A leucine lying among aspartates was the most distinctive residue of this site, a hydrophobic spot on a largely acidic surface of strands and loops. It belonged to a putative repeat protein of the TIGR01451 family from Dokdonella, possibly a single domain of it, and the binder was a nanobody of 114 residues. All structures and all gains or losses in binding described here came from computation, and none was checked by experiment.

Target sequence: MERIDRFRRGATGALLLASLVAARLAAAGTPAALTITIDDARDFARLGGFLDYTVTLANAGGVDATGVVLANAFPPQLDPAYTTWVCLPSGVGATCTESGSGPLEDANLSIPVGNSLTWLVHAPVRVDATGESVDNAVSATWNSTTVNALDSDALVIFREGFDTPYGDGS

Starting nanobody: QVQLVESGGGLVQAEGSLRLSCLVSGDISIYASMGWYRQAPGKQREFVARIKQSGSINYADSVRGRFTISKDNSKKTLYLQMGSLQPEDTAVYYCRLKGLSDYWGQGTQVTVSS

The two are predicted to dock like this:
């Protein structure tokens, strides 16, 4: 039985997000050396559908970043058994694992100044997902400094008409 | 711990303009989006506009082309520029910050008279 009700997700997500929260104070003073974004170009997640995320980690600083770790607080509404991803480096010296399955994660990333890593993540939405939203948080840690990003899609059960999604209209 | 304070509401004639502001204070850890919602008397709260952390913006169909959402990260302030206001835009407008928890402001009244 798949546990869909992740009302304890606050604990799991809070653990990763608590780590992200603790790092926010360090990141608040951190220059824009590494920046991370996550966006799926959607406002809602349908039960039994999918979300396609673009995660971008960029180095706009003055020092090459090596040994970078990417982590993902994988939402309980997404199905890890059918989640896949690919990584696209921007150029020479930017390195990552080419592809993988399950929740997005990687380590020993290299991102030279002016370069980036882009992950394309295909994540099916469970047919039995619950909650108000699918909250997908990613973080990147370099030299004990963490940057993070969150994307949120309203979880909708049924779509009536073209422009009336069930949910908060995100 | 996080507080959202709206300002800029008031009474305006139809076809007029208003700019709402939402000041965010407190410890913001991580958020997905900031946005505006509104609630007219006797109606349910409805979505108006949202800007994601990534910069992506979305509007309700009823306000698209008339309202503009923006943010100033250095001032921790979210804005809603409302143009071509009509009496049906009359509502209490709420600022929302969506993270793992939802944070809402107390609301600011906008009244559009003909």
């Amino acid at each position: 039985m798949e546990r869909i009700d992740r009302f304890r997700r606050g604990a799991t997500g809070a653990l990763l997000l608590a780590s992200l929260v603790a790092a926010r104070l360090a990141a608040a003073g951190t220059p824009a050396a590494l920046t991370i974004t996550i966006d799926d170009a959607r406002d809602f997640a349908r039960l039994g559908g999918f979300l396609d995320y673009t995660v971008t980690l960029a180095n706009a600083g003055g020092v090459d970043a090596t040994g970078v770790v990417l982590a993902n607080a994988f939402p309980p509404q997404l199905d890890p058994a059918y989640t896949t991803w690919v990584c696209l480096p921007s150029g020479v010296g930017a390195t990552c694992t080419e592809s993988g399955s399950g929740p997005l994660e990687d380590a020993n990333l290299s991102i030279p100044v002016g370069n980036s890593l882009t992950w394309l993540v295909h994540a099916p939405v469970r047919v039995d997902a619950t909650g108000e939203s699918v909250d997908n948080a990613v973080s990147a840690t370099w030299n004990s400094t963490t940057v993070n990003a969150l994307d949120s899609d309203a979880l909708v059960i049924f779509r009536e008409g073209f422009d009336t999604p069930y949910g908060d209209g995100s | 711990q996080v507080q959202l304070v709206e300002s800029g509401g008031g009474l305006v004639q139809a076809e007029g303009s208003l700019r709402l502001s939402c000041l965010v204070s407190g410890d913001i850890s991580i958020y997905a989006s900031m946005g505006w919602y509104r609630q007219a008397p006797g109606k349910q709260r409805e979505f108006v506009a949202r800007i994601k952390q990534s910069g992506s913006i979305n509007y309700a169909d009823s306000v698209r082309g008339r309202f503009t959402i923006s943010k100033d990260n250095s001032k921790k302030t979210l804005y809603l520029q409302m143009g071509s206001l009509q009496p049906e835009d009359t509502a209490v407008y709420y600022c929302r910050l969506k993270g793992l928890s939802d944070y809402w402001g107390q609301g600011t009244q906008v009244t559009v008279s003909s």

Residues are numbered sequentially along each chain, without an antibody numbering scheme, and every mutation was made in the nanobody. In the starting model, its CDR1 lay along the target strand bearing that leucine, Leu150. In CDR2, Lys52 formed salt bridges with the target's Asp39, Asp40 and Asp151, and in CDR3, Lys98 paired with the target's Asp135. This design served as the current lead.

The first candidate, S56Y, replaced a CDR2 serine that hydrogen-bonded to the target's Asp39. It was predicted to be tolerated, and the lead was unchanged. The tyrosine rested on the target's Ala41 and the nanobody shifted, loosening some CDR1 packing. Its Lys52 gave up Asp39 but reached the target's Asp153 and the backbone of Ser152, so gains and losses may have cancelled.

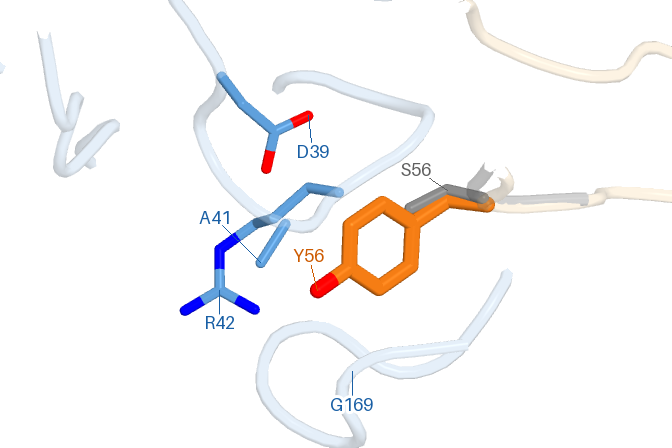
S56Y near the target's Asp39, Ala41 and Arg42, with the old binder laid onto the new pose, the old side chain gray, the new one orange and target residues blue. Throughout, dashed lines are the polar contacts of just the one model drawn; the text counts only contacts that most of the models share.

L100F enlarged a CDR3 leucine that only grazed the target's Asp135 and Leu150. The change was predicted to be damaging and was not kept. No reliable binding pose emerged, and the leucine's slight contacts did not explain why.

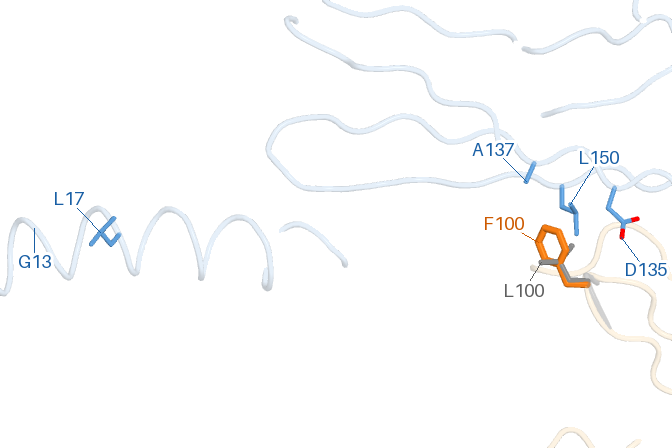
L100F with the target's Asp135, Ala137 and Leu150.

In CDR1, Ile30 lay against the target's Asn148, Ala149 and Leu150, and I30V shortened it by a methyl group. This was predicted to be tolerated, though not adopted. Valine kept only the Asn148 contact, while the nanobody's Lys52 gained a salt bridge to the target's Asp153 that perhaps made up the difference.

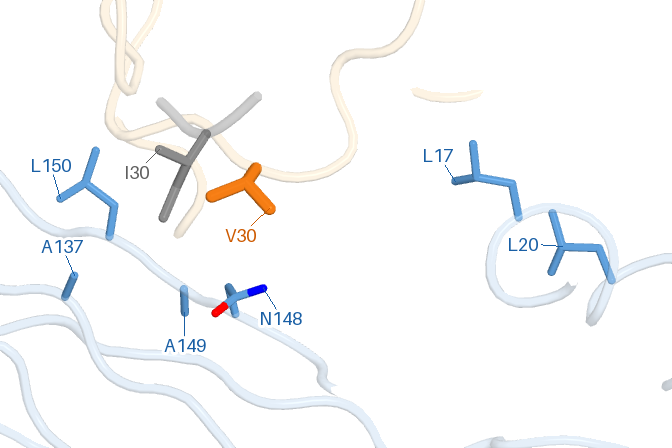
I30V with the target's Asn148, Ala149 and Leu150.

G99I added a branched side chain to CDR3, where glycine had brushed the target's Asp135 and Leu150. It was predicted to be severely damaging, and the complex could not be modelled with confidence. Glycine takes little space and permits backbone angles that isoleucine cannot, and the loop may have needed either property.

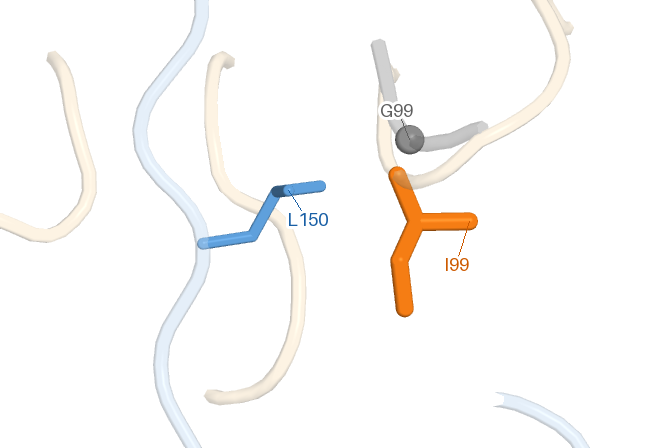
G99I laid onto the earlier pose, beside the target's Leu150.

I30H put a polar ring in place of the isoleucine covering the target's Asn148 to Leu150. The prediction was that this would be damaging. The pose became uncertain, possibly because a flat imidazole fitted the strand less well than an aliphatic side chain.

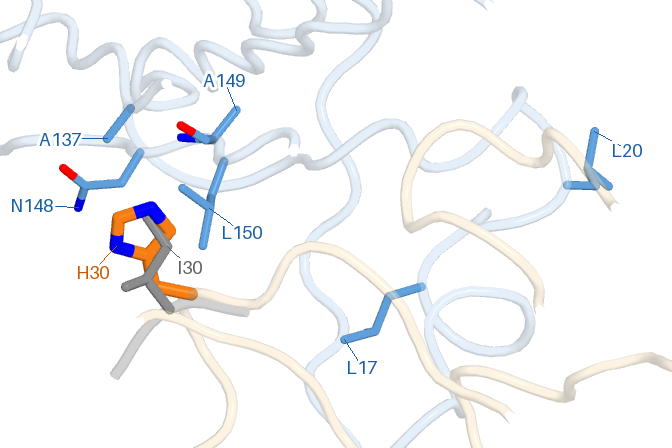
I30H with the target's Asn148, Ala149 and Leu150.

The nanobody's Ala32 sat farther along the same target strand, against Leu150, Asp151 and Ser152. Lengthening it with A32M was predicted to be highly damaging, and no dependable pose was found. An alanine already in contact with the target probably left little room for a longer chain.

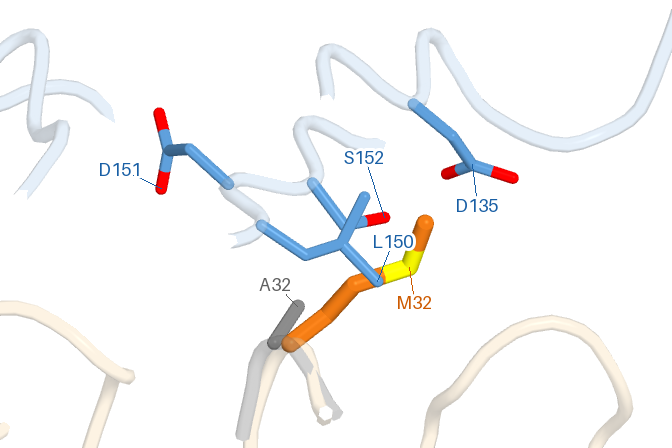
A32M laid onto the earlier pose, with the target's Leu150, Asp151 and Ser152.

I28W changed a CDR1 residue that had no consistent contact with the target. It was predicted to be severely damaging and left the binding mode unresolved. Lost contacts could not explain this, although a bulky indole might have distorted the loop carrying Ile30 and Ala32.

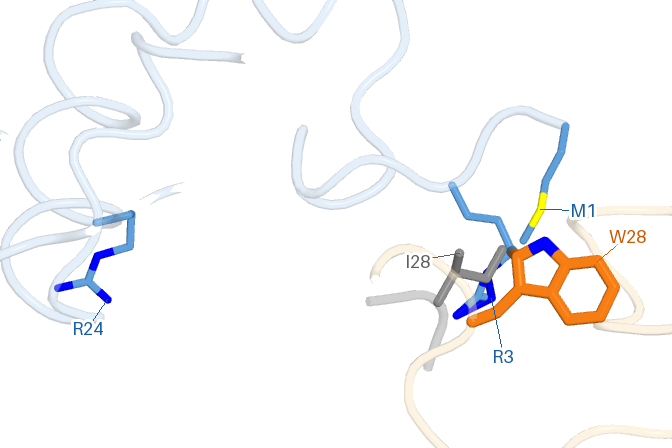
I28W with the target's Met1, Arg3 and Arg24.

R50L removed the CDR2 arginine that formed a salt bridge with the target's Asp43. The loss was predicted to be tolerated, and the starting design remained the lead. Leucine lay against Asp43 in a shifted pose. The nanobody's Lys52 traded Asp39 for Asp153, its Gln53 hydrogen-bonded to the backbone of the target's Leu150, and its Ile30 left Asn148. An acidic surface offering alternative partners may have made this salt bridge dispensable.

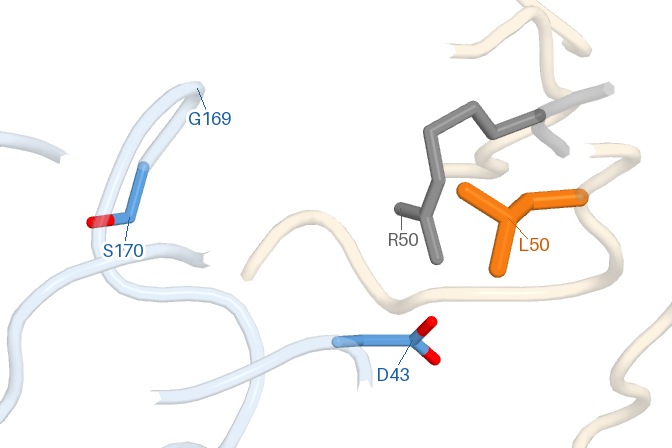
R50L with the target's Asp43, Gly169 and Ser170.

S29T added a methyl group to a CDR1 serine in marginal contact with the target's Asn148. This candidate was predicted to be advantageous and became the current lead. The pose shifted, yet the threonine made no lasting contact with the target, so its own contacts did not explain the gain. Its branched side chain may have favored a different loop shape.

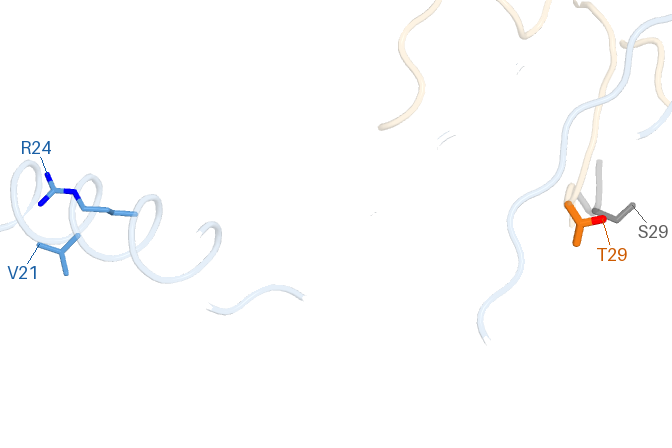
S29T with the target's Val21 and Arg24.

I30V was then made beside Thr29, where the isoleucine still spanned the target's Asn148 to Leu150. This time it was predicted to be severely damaging, with no trustworthy pose. The shifted arrangement may have depended more on the full reach of isoleucine, showing that tolerance in one background need not carry over to another.

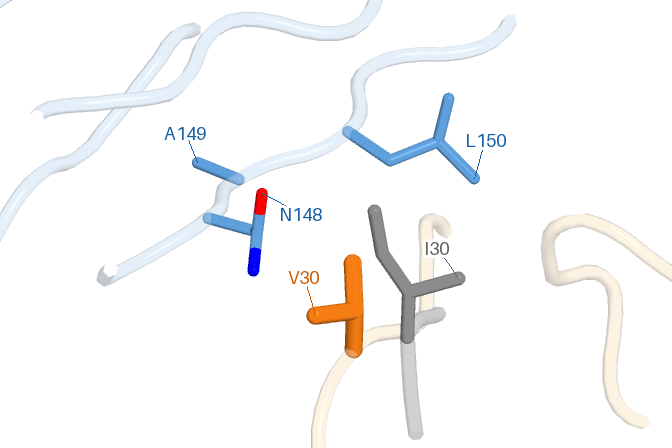
I30V with the target's Asn148, Ala149 and Leu150.

I30T placed a small, hydroxyl-bearing residue at the same contact with the target's Asn148 to Leu150. It too was predicted to be highly damaging and gave no settled pose. Since the nonpolar, similarly shaped valine had also fared badly in this lead, lost reach was a simpler explanation than added polarity.

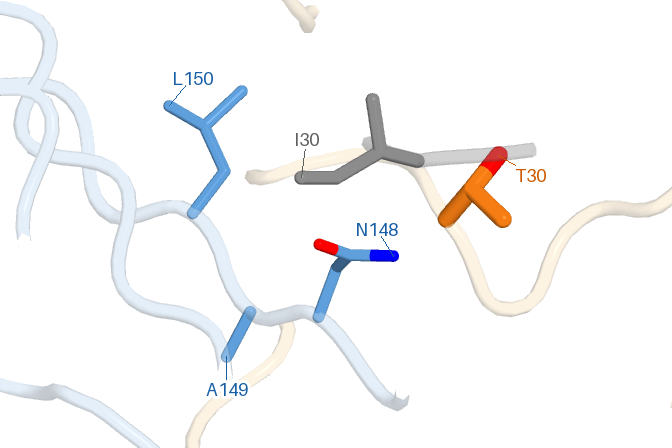
I30T laid onto the earlier pose, with the target's Asn148, Ala149 and Leu150.

A32F introduced an aromatic ring where alanine met the target's Leu150, Asp151 and Ser152. A strongly damaging effect was predicted, and the nanobody could not be placed reliably. Flexible methionine and rigid phenylalanine had now fared alike, which pointed to a shortage of space.

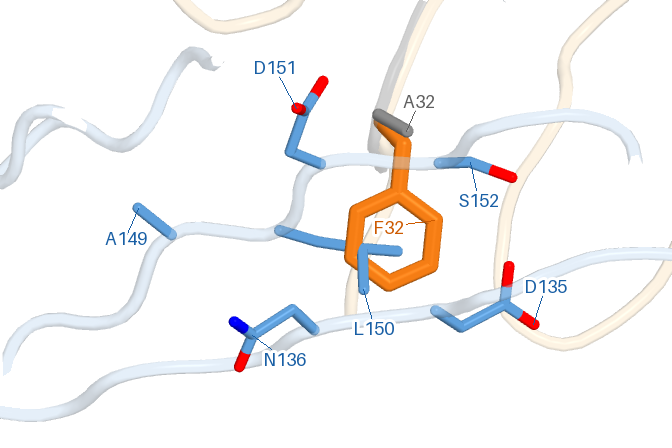
A32F laid onto the earlier pose, with the target's Asp135, Leu150, Asp151 and Ser152.

L100F was made in the Thr29 lead, whose Leu100 rested against the target's Leu150. Here it was predicted to be advantageous, and S29T/L100F became the current lead. The phenylalanine kept the Leu150 contact and extended over the target's Asp135. Because the same mutation had been damaging in the starting design, the shift accompanying S29T had probably positioned CDR3 so that a broad ring could fit.

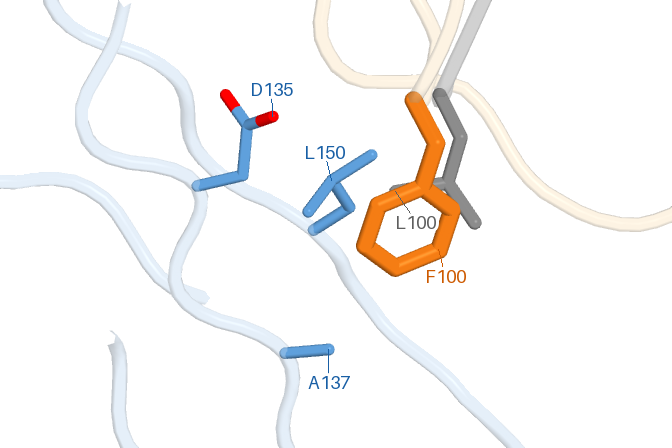
L100F with the target's Asp135, Ala137 and Leu150.

S56Y, added to this double mutant, again replaced the serine hydrogen-bonded to the target's Asp39. It was now predicted to be damaging and was dropped. Tyrosine lay across the target's Ala41, Arg42 and Asp43, and the pose moved. The nanobody's Asn58 gained packing against Asp43, and its Lys52 again left Asp39 for Asp153 and the Ser152 backbone. However, its Gln53 lost a hydrogen bond to the backbone of the target's Ile36, and its Phe100 came away from Asp135. This lead seemingly had more to lose from moving than the starting design did.

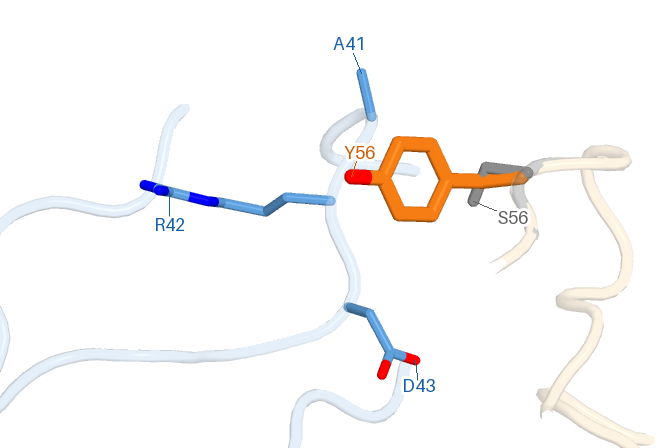
S56Y with the target's Ala41, Arg42 and Asp43, the old binder laid onto the new pose.

I30V, in the S29T/L100F lead, trimmed the isoleucine lying on the target's Asn148 to Leu150. Once more the mutation was predicted to be severely damaging, with no credible pose. The added ring of Phe100 apparently could not compensate for a shorter side chain in CDR1.

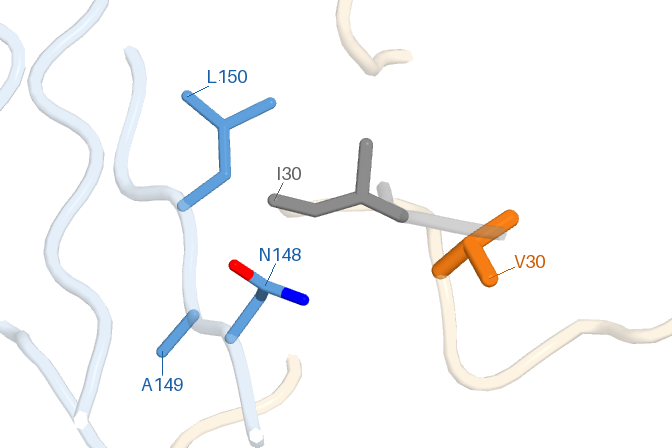
I30V laid onto the earlier pose, with the target's Asn148, Ala149 and Leu150.

G99I replaced the glycine next to Phe100, which lightly touched the target's Leu150. It was predicted to be highly damaging, and the pose was again undetermined. The same result in two backgrounds suggested a constraint of space or backbone shape within CDR3.

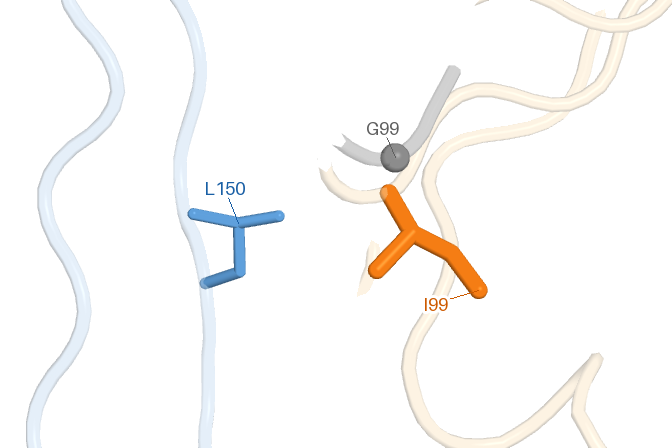
G99I laid onto the earlier pose, beside the target's Leu150.

The best design overall was therefore S29T/L100F. It was predicted to bind far better than the starting nanobody, although its interface was modelled with only moderate confidence.

Final nanobody: QVQLVESGGGLVQAEGSLRLSCLVSGDITIYASMGWYRQAPGKQREFVARIKQSGSINYADSVRGRFTISKDNSKKTLYLQMGSLQPEDTAVYYCRLKGFSDYWGQGTQVTVSS

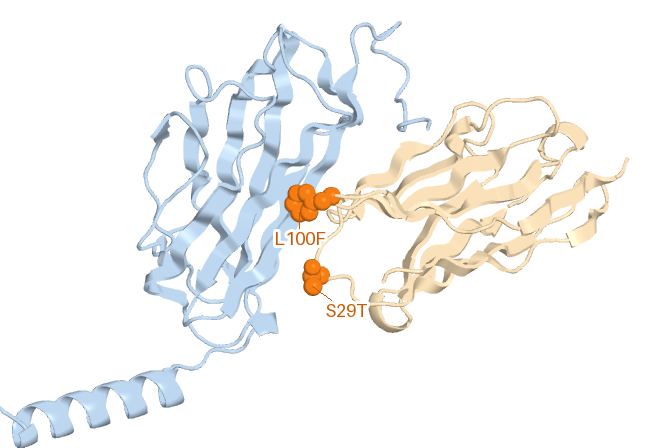
The final complex, with the target pale blue, the nanobody pale orange and the side chains changed by S29T/L100F as orange spheres.

The predictions favored a binder that fitted closely around the target's Leu150. That meant a full-length isoleucine at nanobody position 30, a small alanine at 32, glycine at 99 and phenylalanine at 100, the last only with threonine at 29. Around this patch, the target's acidic residues were met by positive charges and hydrogen-bond donors. The nanobody's Lys52 paired with Asp39, Asp40 and Asp151, its Lys98 with Asp135, and its Ser54 and Ser56 with Asp39. Its Arg50 and Asn58 engaged Asp43, although the arginine was replaceable in the starting design. The framework's Tyr37 and Phe47 rested on the target's Asp168 and Gly167. Of these polar and framework contacts, only positions 50 and 56 were varied, and the possible repulsion between the nanobody's Asp102 and the target's Glu132 also went untested. The predictions argued against bulky replacements at 28, 32 and 99, against histidine at 30 and, in the improved backgrounds, against a shorter residue at 30 or tyrosine at 56.